Target, the alphaproteobacterial flagellar biosynthesis repressor FlbT: MQIHLKRGEKIYLNGAVVRVDRRTSLEFLNDVDFLLENHVIQAEEANTPLKQLYFVVQTMLIDPANSGITLELFKHLLCRTSDALDSRELLTALEGASRKVSEGRYFDALRLLRGAFGLEKQLMEARGANEGMAS

Starting design, a 67-residue minibinder: PSPRERALQRLGIFGRGPLFDEYQRLSMEEVRGEGESEEERRARRARRARLADRIMDEIVSEQAEAQ

Co-folded model of the target and the binder:
Amino acid sequence: MQIHLKRGEKIYLNGAVVRVDRRTSLEFLNDVDFLLENHVIQAEEANTPLKQLYFVVQTMLIDPANSGITLELFKHLLCRTSDALDSRELLTALEGASRKVSEGRYFDALRLLRGAFGLEKQLMEARGANEGMAS
Amino acid sequence: PSPRERALQRLGIFGRGPLFDEYQRLSMEEVRGEGESEEERRARRARRARLADRIMDEIVSEQAEAQ
């Protein structure tokens, strides 16, 4: 896998925080769990159930030595989120992300969650519109 | 509200508590990851782990009984 980093951009892998001082290409010759800086969500962005799950998983990737305690928090949040959702597509994404987390494949879990942000937003907006008639 | 709506509201309340706010703040320091010694990084990571544990304890305690 080949990764392109802009000057000053960060990558997180294996508990390290790495910054490049110039435009750089990296090639991973085997599978590695990593996170690019532009795929990090900020604390202020973690304001929906799926984004809260994303935030927790990204911390497991950045600090894998402490992932055991964080895994328990993830499982609890996942269960509460799944119980609150009616969307089969969102539940499928959550199940897939949970499987990847249990395998220690945090990058893949983050991809699955990020891919579902749009649907989550649509459902929350549609739910608000439907309830507006009753309120 | 429905039982599902109440569960979603609890998730929102969970994400707004002072322990979770501090957990998020320390996590953003992990994202920055510069201008610190290795000892400072280890101490922050240990604090974050303890906060995650405390957050879990408060969730369980809040559900089981009132304080």

The site is a largely helical face of FlbT with adjoining strands and loops. Binder helix 1 lies near target Pro49 and Arg80, helix 2 crosses target Ala43 and Phe55, and helix 3 runs from target Asp63 to His76. All structures and outcomes are computed, and none has been confirmed by experiment. Replacements are always in the binder.

## Candidate 1

Ile59→Leu alters a helix 3 residue that grazes target Arg80. The variant is predicted to bind more tightly than the start and becomes the baseline, the best design so far. Leu59 packs against target His76, and binder Phe20 gains contact with target Gln52. Branching farther from the backbone may suit this surface better.

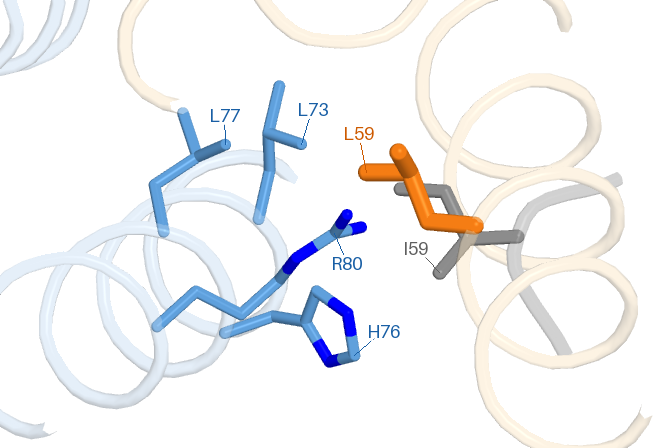
Ile59→Leu beside target His76 and Arg80, with the old side chain gray, the new one orange and target residues blue. Throughout, dashed lines are the polar contacts of just the one model drawn; the description keeps to bonds found in a majority of the models.

## Candidate 2

Glu5→Lys + Leu8→Phe + Leu11→Phe changes helix 1. Glu5 has no steady partner, Leu8 brushes target Pro49, and Leu11 brushes target Arg80 and Ala84. The set is predicted to be binding-neutral and is not kept. Lys5 forms a salt bridge with target Asp86 and both rings reach target Pro49, but lost packing on target Gln52, Glu72 and Leu73 may offset this.

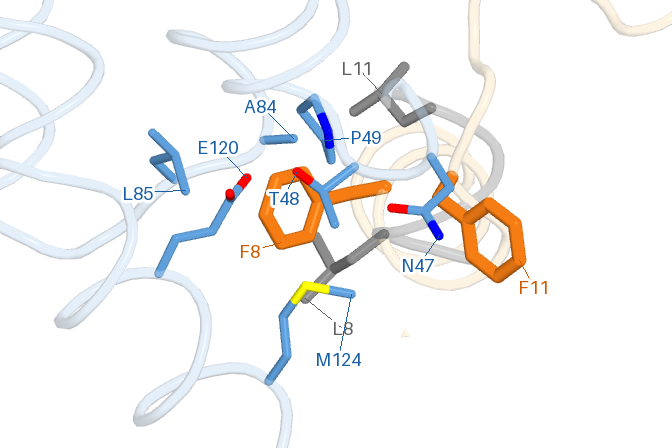
Leu8→Phe + Leu11→Phe near target Pro49, Ala84 and Leu85, with the old binder laid onto the new pose.

## Candidate 3

Glu5→Lys + Arg45→Lys + Leu59→Ile replaces the unengaged Glu5, the helix 3 arginine paired with target Asp63, and the leucine on target His76. Modelled binding is far weaker, with no reliable pose. Reversing the gain at position 59 probably contributes, and lysine may not reproduce arginine's geometry.

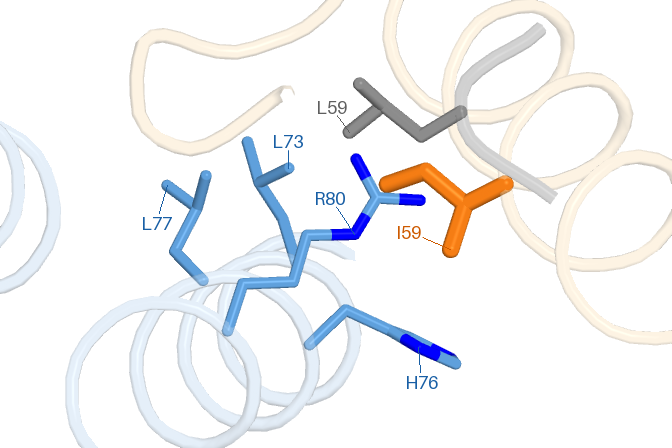
Leu59→Ile beside target His76 and Arg80.

## Candidate 4

Gly12→Thr + Phe14→Leu + Gln24→Trp affects a partnerless loop glycine, a loop ring on target Leu77, and a helix 2 glutamine against target Ala43 and Phe55. This binder is expected to engage less tightly than the baseline. Its placement is uncertain; tryptophan may be too bulky, though its effect is not isolated.

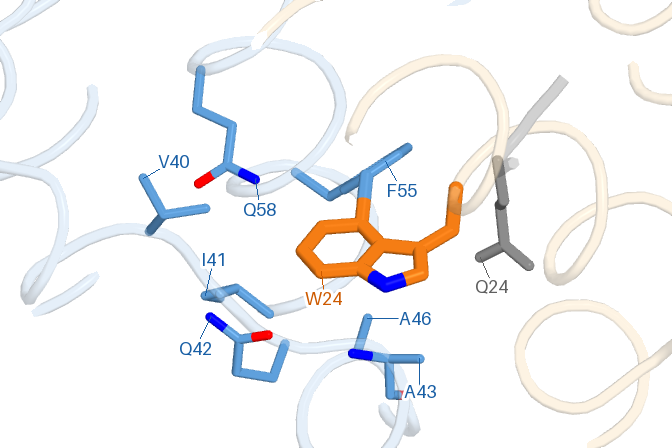
Gln24→Trp near target Ala43 and Phe55.

## Candidate 5

In Ile13→Val + Met28→Glu + Leu59→Phe, the loop isoleucine skims target Asn47, Thr48 and Gln52, the helix 2 methionine covers target Gln42, Ala43 and Phe55, and the leucine meets target His76. The prediction is looser binding, without a dependable structure. Placing a charge against target Phe55 is one plausible cost.

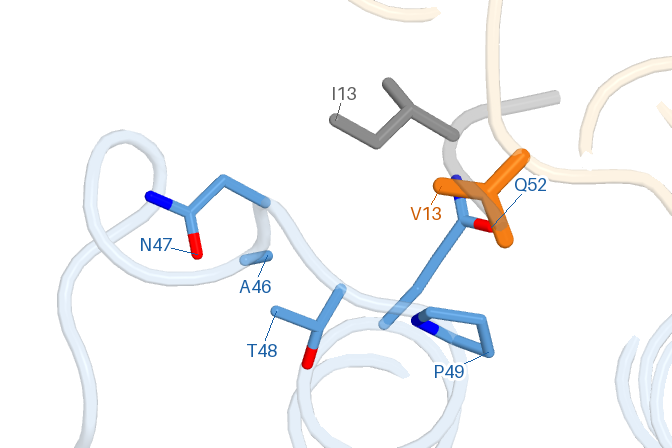
Ile13→Val near target Asn47, Thr48 and Gln52, laid onto the baseline pose.

## Candidate 6

Phe20→Leu removes a helix 2 ring that rests on target Gln52. This replacement alone is predicted to hinder binding severely. No clear pose emerges, but the ring may both cover target Gln52 and support the binder's fold.

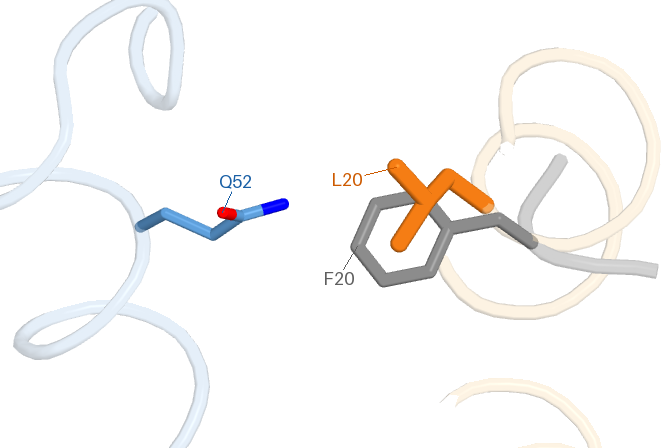
Phe20→Leu beside target Gln52, laid onto the baseline pose.

## Candidate 7

Leu8→Ile + Glu30→His + Arg45→His changes a light contact with target Pro49 and two neighbours of target Asp63, the like-charged Glu30 and the salt-bridging Arg45. The variant binds more weakly in the model and cannot be placed reliably. Losing the bridge may outweigh any relief of repulsion.

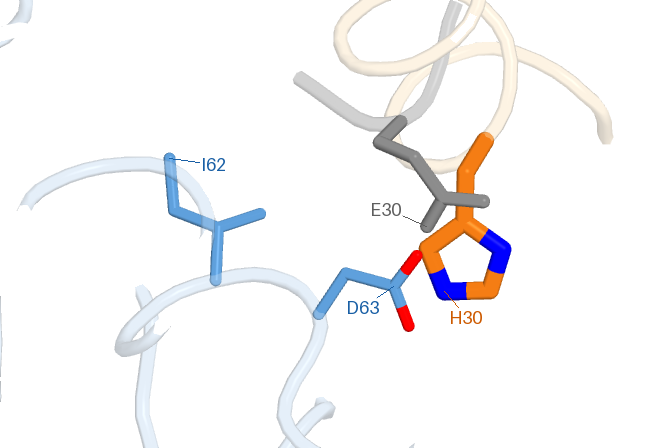
Glu30→His near target Ile62 and Asp63.

## Candidate 8

Gln9→Trp + Ile13→Leu + Met28→Val replaces an unengaged helix 1 residue, the isoleucine skimming target Asn47, and the methionine on target Ala43 and Phe55. Predicted engagement is less tight than the baseline's, and the contacts are unresolved. Valine may lack methionine's reach, although the other replacements could also matter.

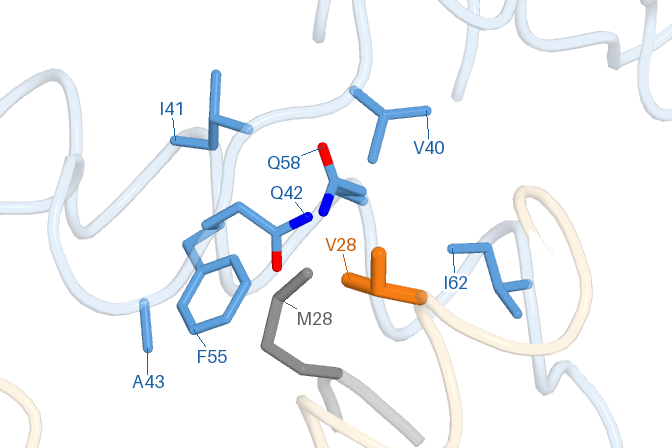
Met28→Val near target Gln42, Ala43 and Phe55.

## Candidate 9

Arg32→Gly alters a helix 2 residue with a backbone hydrogen bond to target Lys10. Binding is computed to be looser, with no trustworthy pose. A backbone bond need not depend on the side chain, so glycine may act by fraying the helix end.

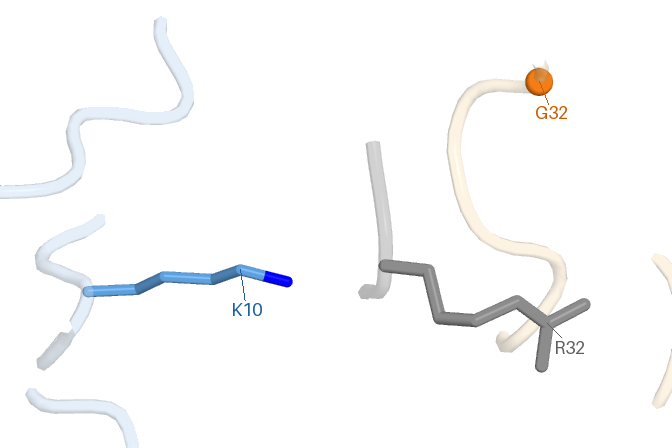
Arg32→Gly beside target Lys10, laid onto the baseline pose.

## Candidate 10

Ile13→His changes the loop residue lightly touching target Asn47, Thr48 and Gln52. It is predicted to hinder binding. The new contacts are uncertain, but a polar ring may fit here less well than an aliphatic chain.

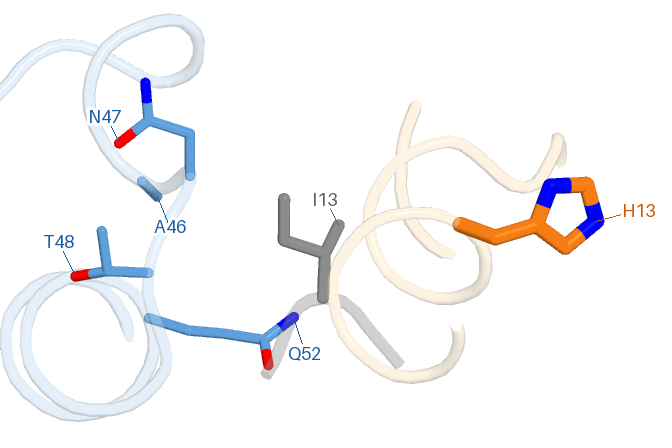
Ile13→His near target Asn47, Thr48 and Gln52, laid onto the baseline pose.

## Candidate 11

Gly15→Pro replaces a loop residue with no steady target contact. The variant binds more tightly in the model and becomes the baseline. Pro15 also lacks a partner, so it may work by stiffening the loop. Elsewhere, binder Arg45 gains a hydrogen bond to the backbone of target Gly15, binder Gln63 gains one to target His76, and binder Ala49 meets target Asn66, while some packing on target Leu73 is lost.

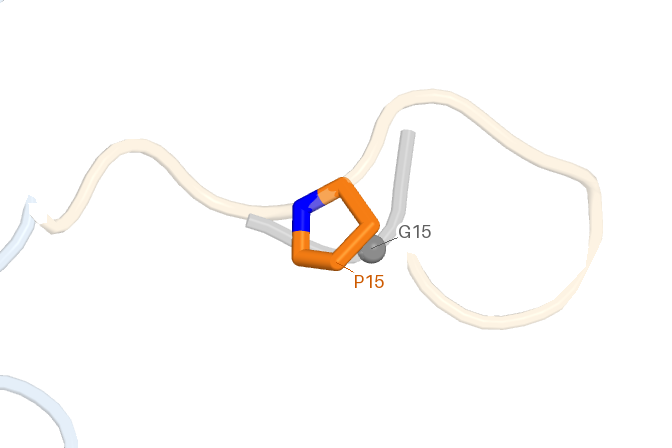
Gly15→Pro, with no target residue close enough to draw.

## Candidate 12

Tyr23→Phe removes the hydroxyl from a helix 2 residue hydrogen-bonded to target Thr59. This binder is expected to engage about as tightly as the baseline, which stays. Phe23 only grazes target Thr59, Thr70 and Leu73, suggesting that the bond adds little.

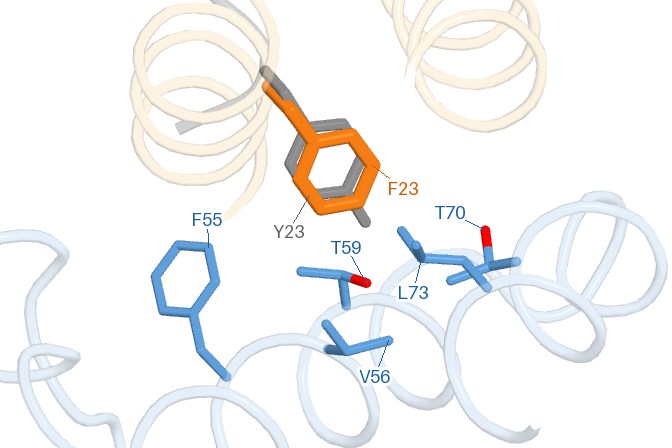
Tyr23→Phe near target Thr59, Thr70 and Leu73.

## Candidate 13

Ile13→Leu + Phe14→Leu + Ser61→Arg changes the loop and helix 3. In the baseline, Ile13 rests on target Pro49, Phe14 meets target Leu77 and has a backbone hydrogen bond with target Gln52, and Ser61 is unengaged. The prediction is far tighter binding, and all three replacements enter the baseline.

Leu13 now lies against target Arg80 and Ala84, and Leu14 against target Asn47, Thr48 and Gln52, while Arg61 finds no steady partner. Binder Glu5 and Arg16 gain hydrogen bonds to target Asn47 and the target Ala46 backbone, respectively; binder Glu62 and Gln63 lose their polar links to target Arg80 and His76. The loop appears to reseat, with positions 13 and 14 roughly trading sides. Each leucine appeared separately in a set predicted to be weaker, so they may work as a pair, but no single replacement can be credited.

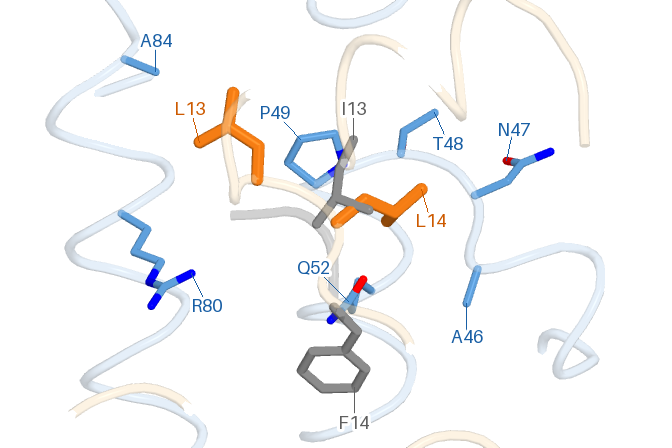
Ile13→Leu + Phe14→Leu among target Asn47, Gln52, Arg80 and Ala84.

## Candidate 14

Tyr23→Phe removes the hydrogen bond to target Thr59 from the new baseline. It is again predicted to be binding-neutral and is not kept. The ring brushes target Phe55, Thr59, Thr70 and Leu73, and binder Phe20 regains target Gln52. The hydroxyl seems dispensable in both settings.

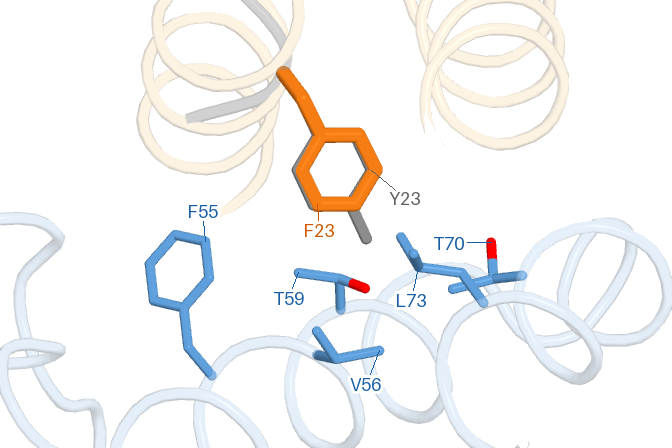
Tyr23→Phe near target Phe55, Thr59 and Leu73.

## Candidate 15

In Gly12→Val + Pro15→Gly + Ala52→Asn, the glycine now has a backbone hydrogen bond with target Arg80, the proline now rests on target Leu77, and the helix 3 alanine grazes target Thr70 and Leu73. Modelled binding is far weaker, with no settled pose. The loop may lose its shape, or asparagine may crowd the target helix.

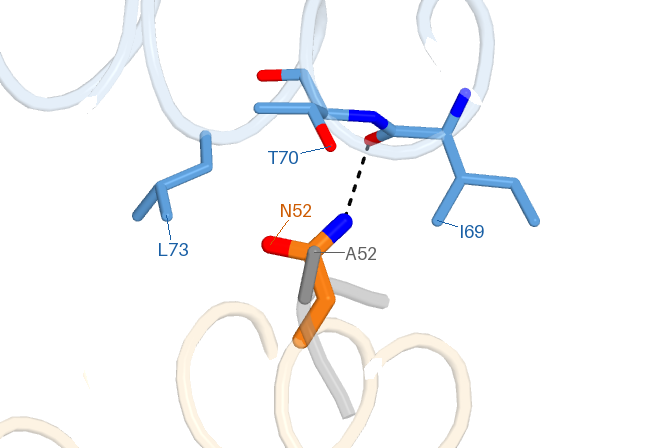
Ala52→Asn near target Ile69, Thr70 and Leu73.

## Candidate 16

Leu8→Arg changes a helix 1 residue now packed against target Pro49 and Met124. Predicted engagement is less tight than the baseline's. Arg8 has no steady contact, and binder Arg4 and Glu5 lose target Met124 and Asn47, although binder Leu13 gains target Pro49. A charge probably suits this nonpolar patch poorly.

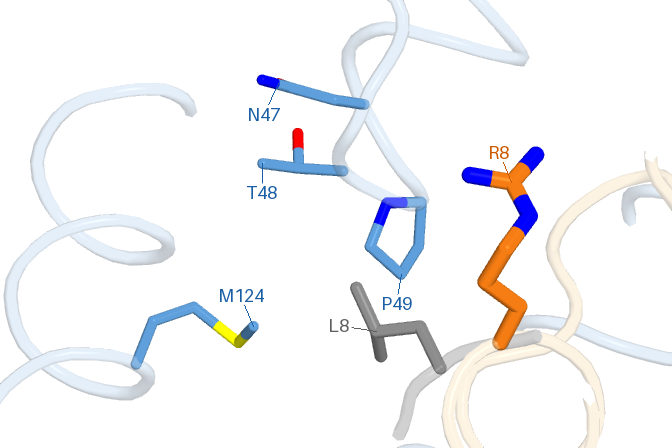
Leu8→Arg near target Pro49 and Met124.

## Candidate 17

Arg45→Asp reverses the charge of the residue bonded to target Asp63 and the backbone of target Gly15. Binding is computed to be far looser. No reliable pose results, but repulsion in place of a salt bridge is the likely cause.

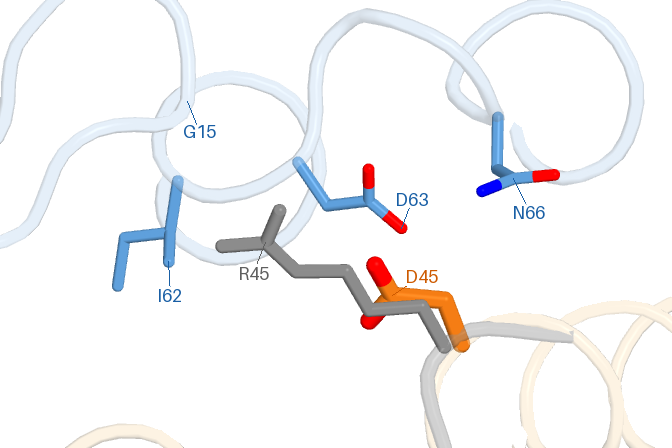
Arg45→Asp near target Gly15 and Asp63, laid onto the baseline pose.

## Final design and target preferences

The best design is candidate 13: PSPRERALQRLGLLPRGPLFDEYQRLSMEEVRGEGESEEERRARRARRARLADRIMDELVREQAEAQ

It carries Ile13→Leu + Phe14→Leu + Gly15→Pro + Ile59→Leu + Ser61→Arg and is predicted to bind far more tightly than the start, with a confidently modelled interface.

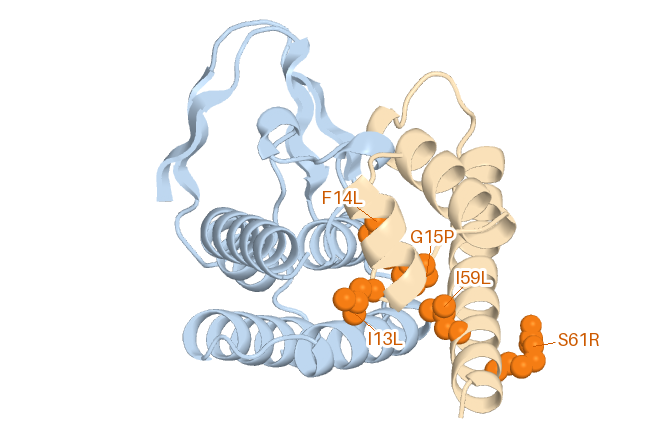
The final complex, with the target pale blue, the binder pale orange and side chains that differ from the start as orange spheres.

The predictions favor a nonpolar residue at binder position 8, against target Pro49 and Met124, and a binder loop of Gly12, Leu13, Leu14 and Pro15 spanning target Asn47, Gln52, Leu77 and Arg80. In helix 2 they favor Phe20 over leucine and Arg32 over glycine, and accept either tyrosine or phenylalanine at 23. Binder Gln24 and Met28 appear suited to target Ala43 and Phe55, though they were varied only in combinations. In helix 3 the predictions favor Arg45 opposite target Asp63 and Leu59 against target His76.

The clearest things to avoid are an acid at binder position 45 and loss of the ring at 20, followed by arginine at 8, histidine at 13 and glycine at 15 or 32.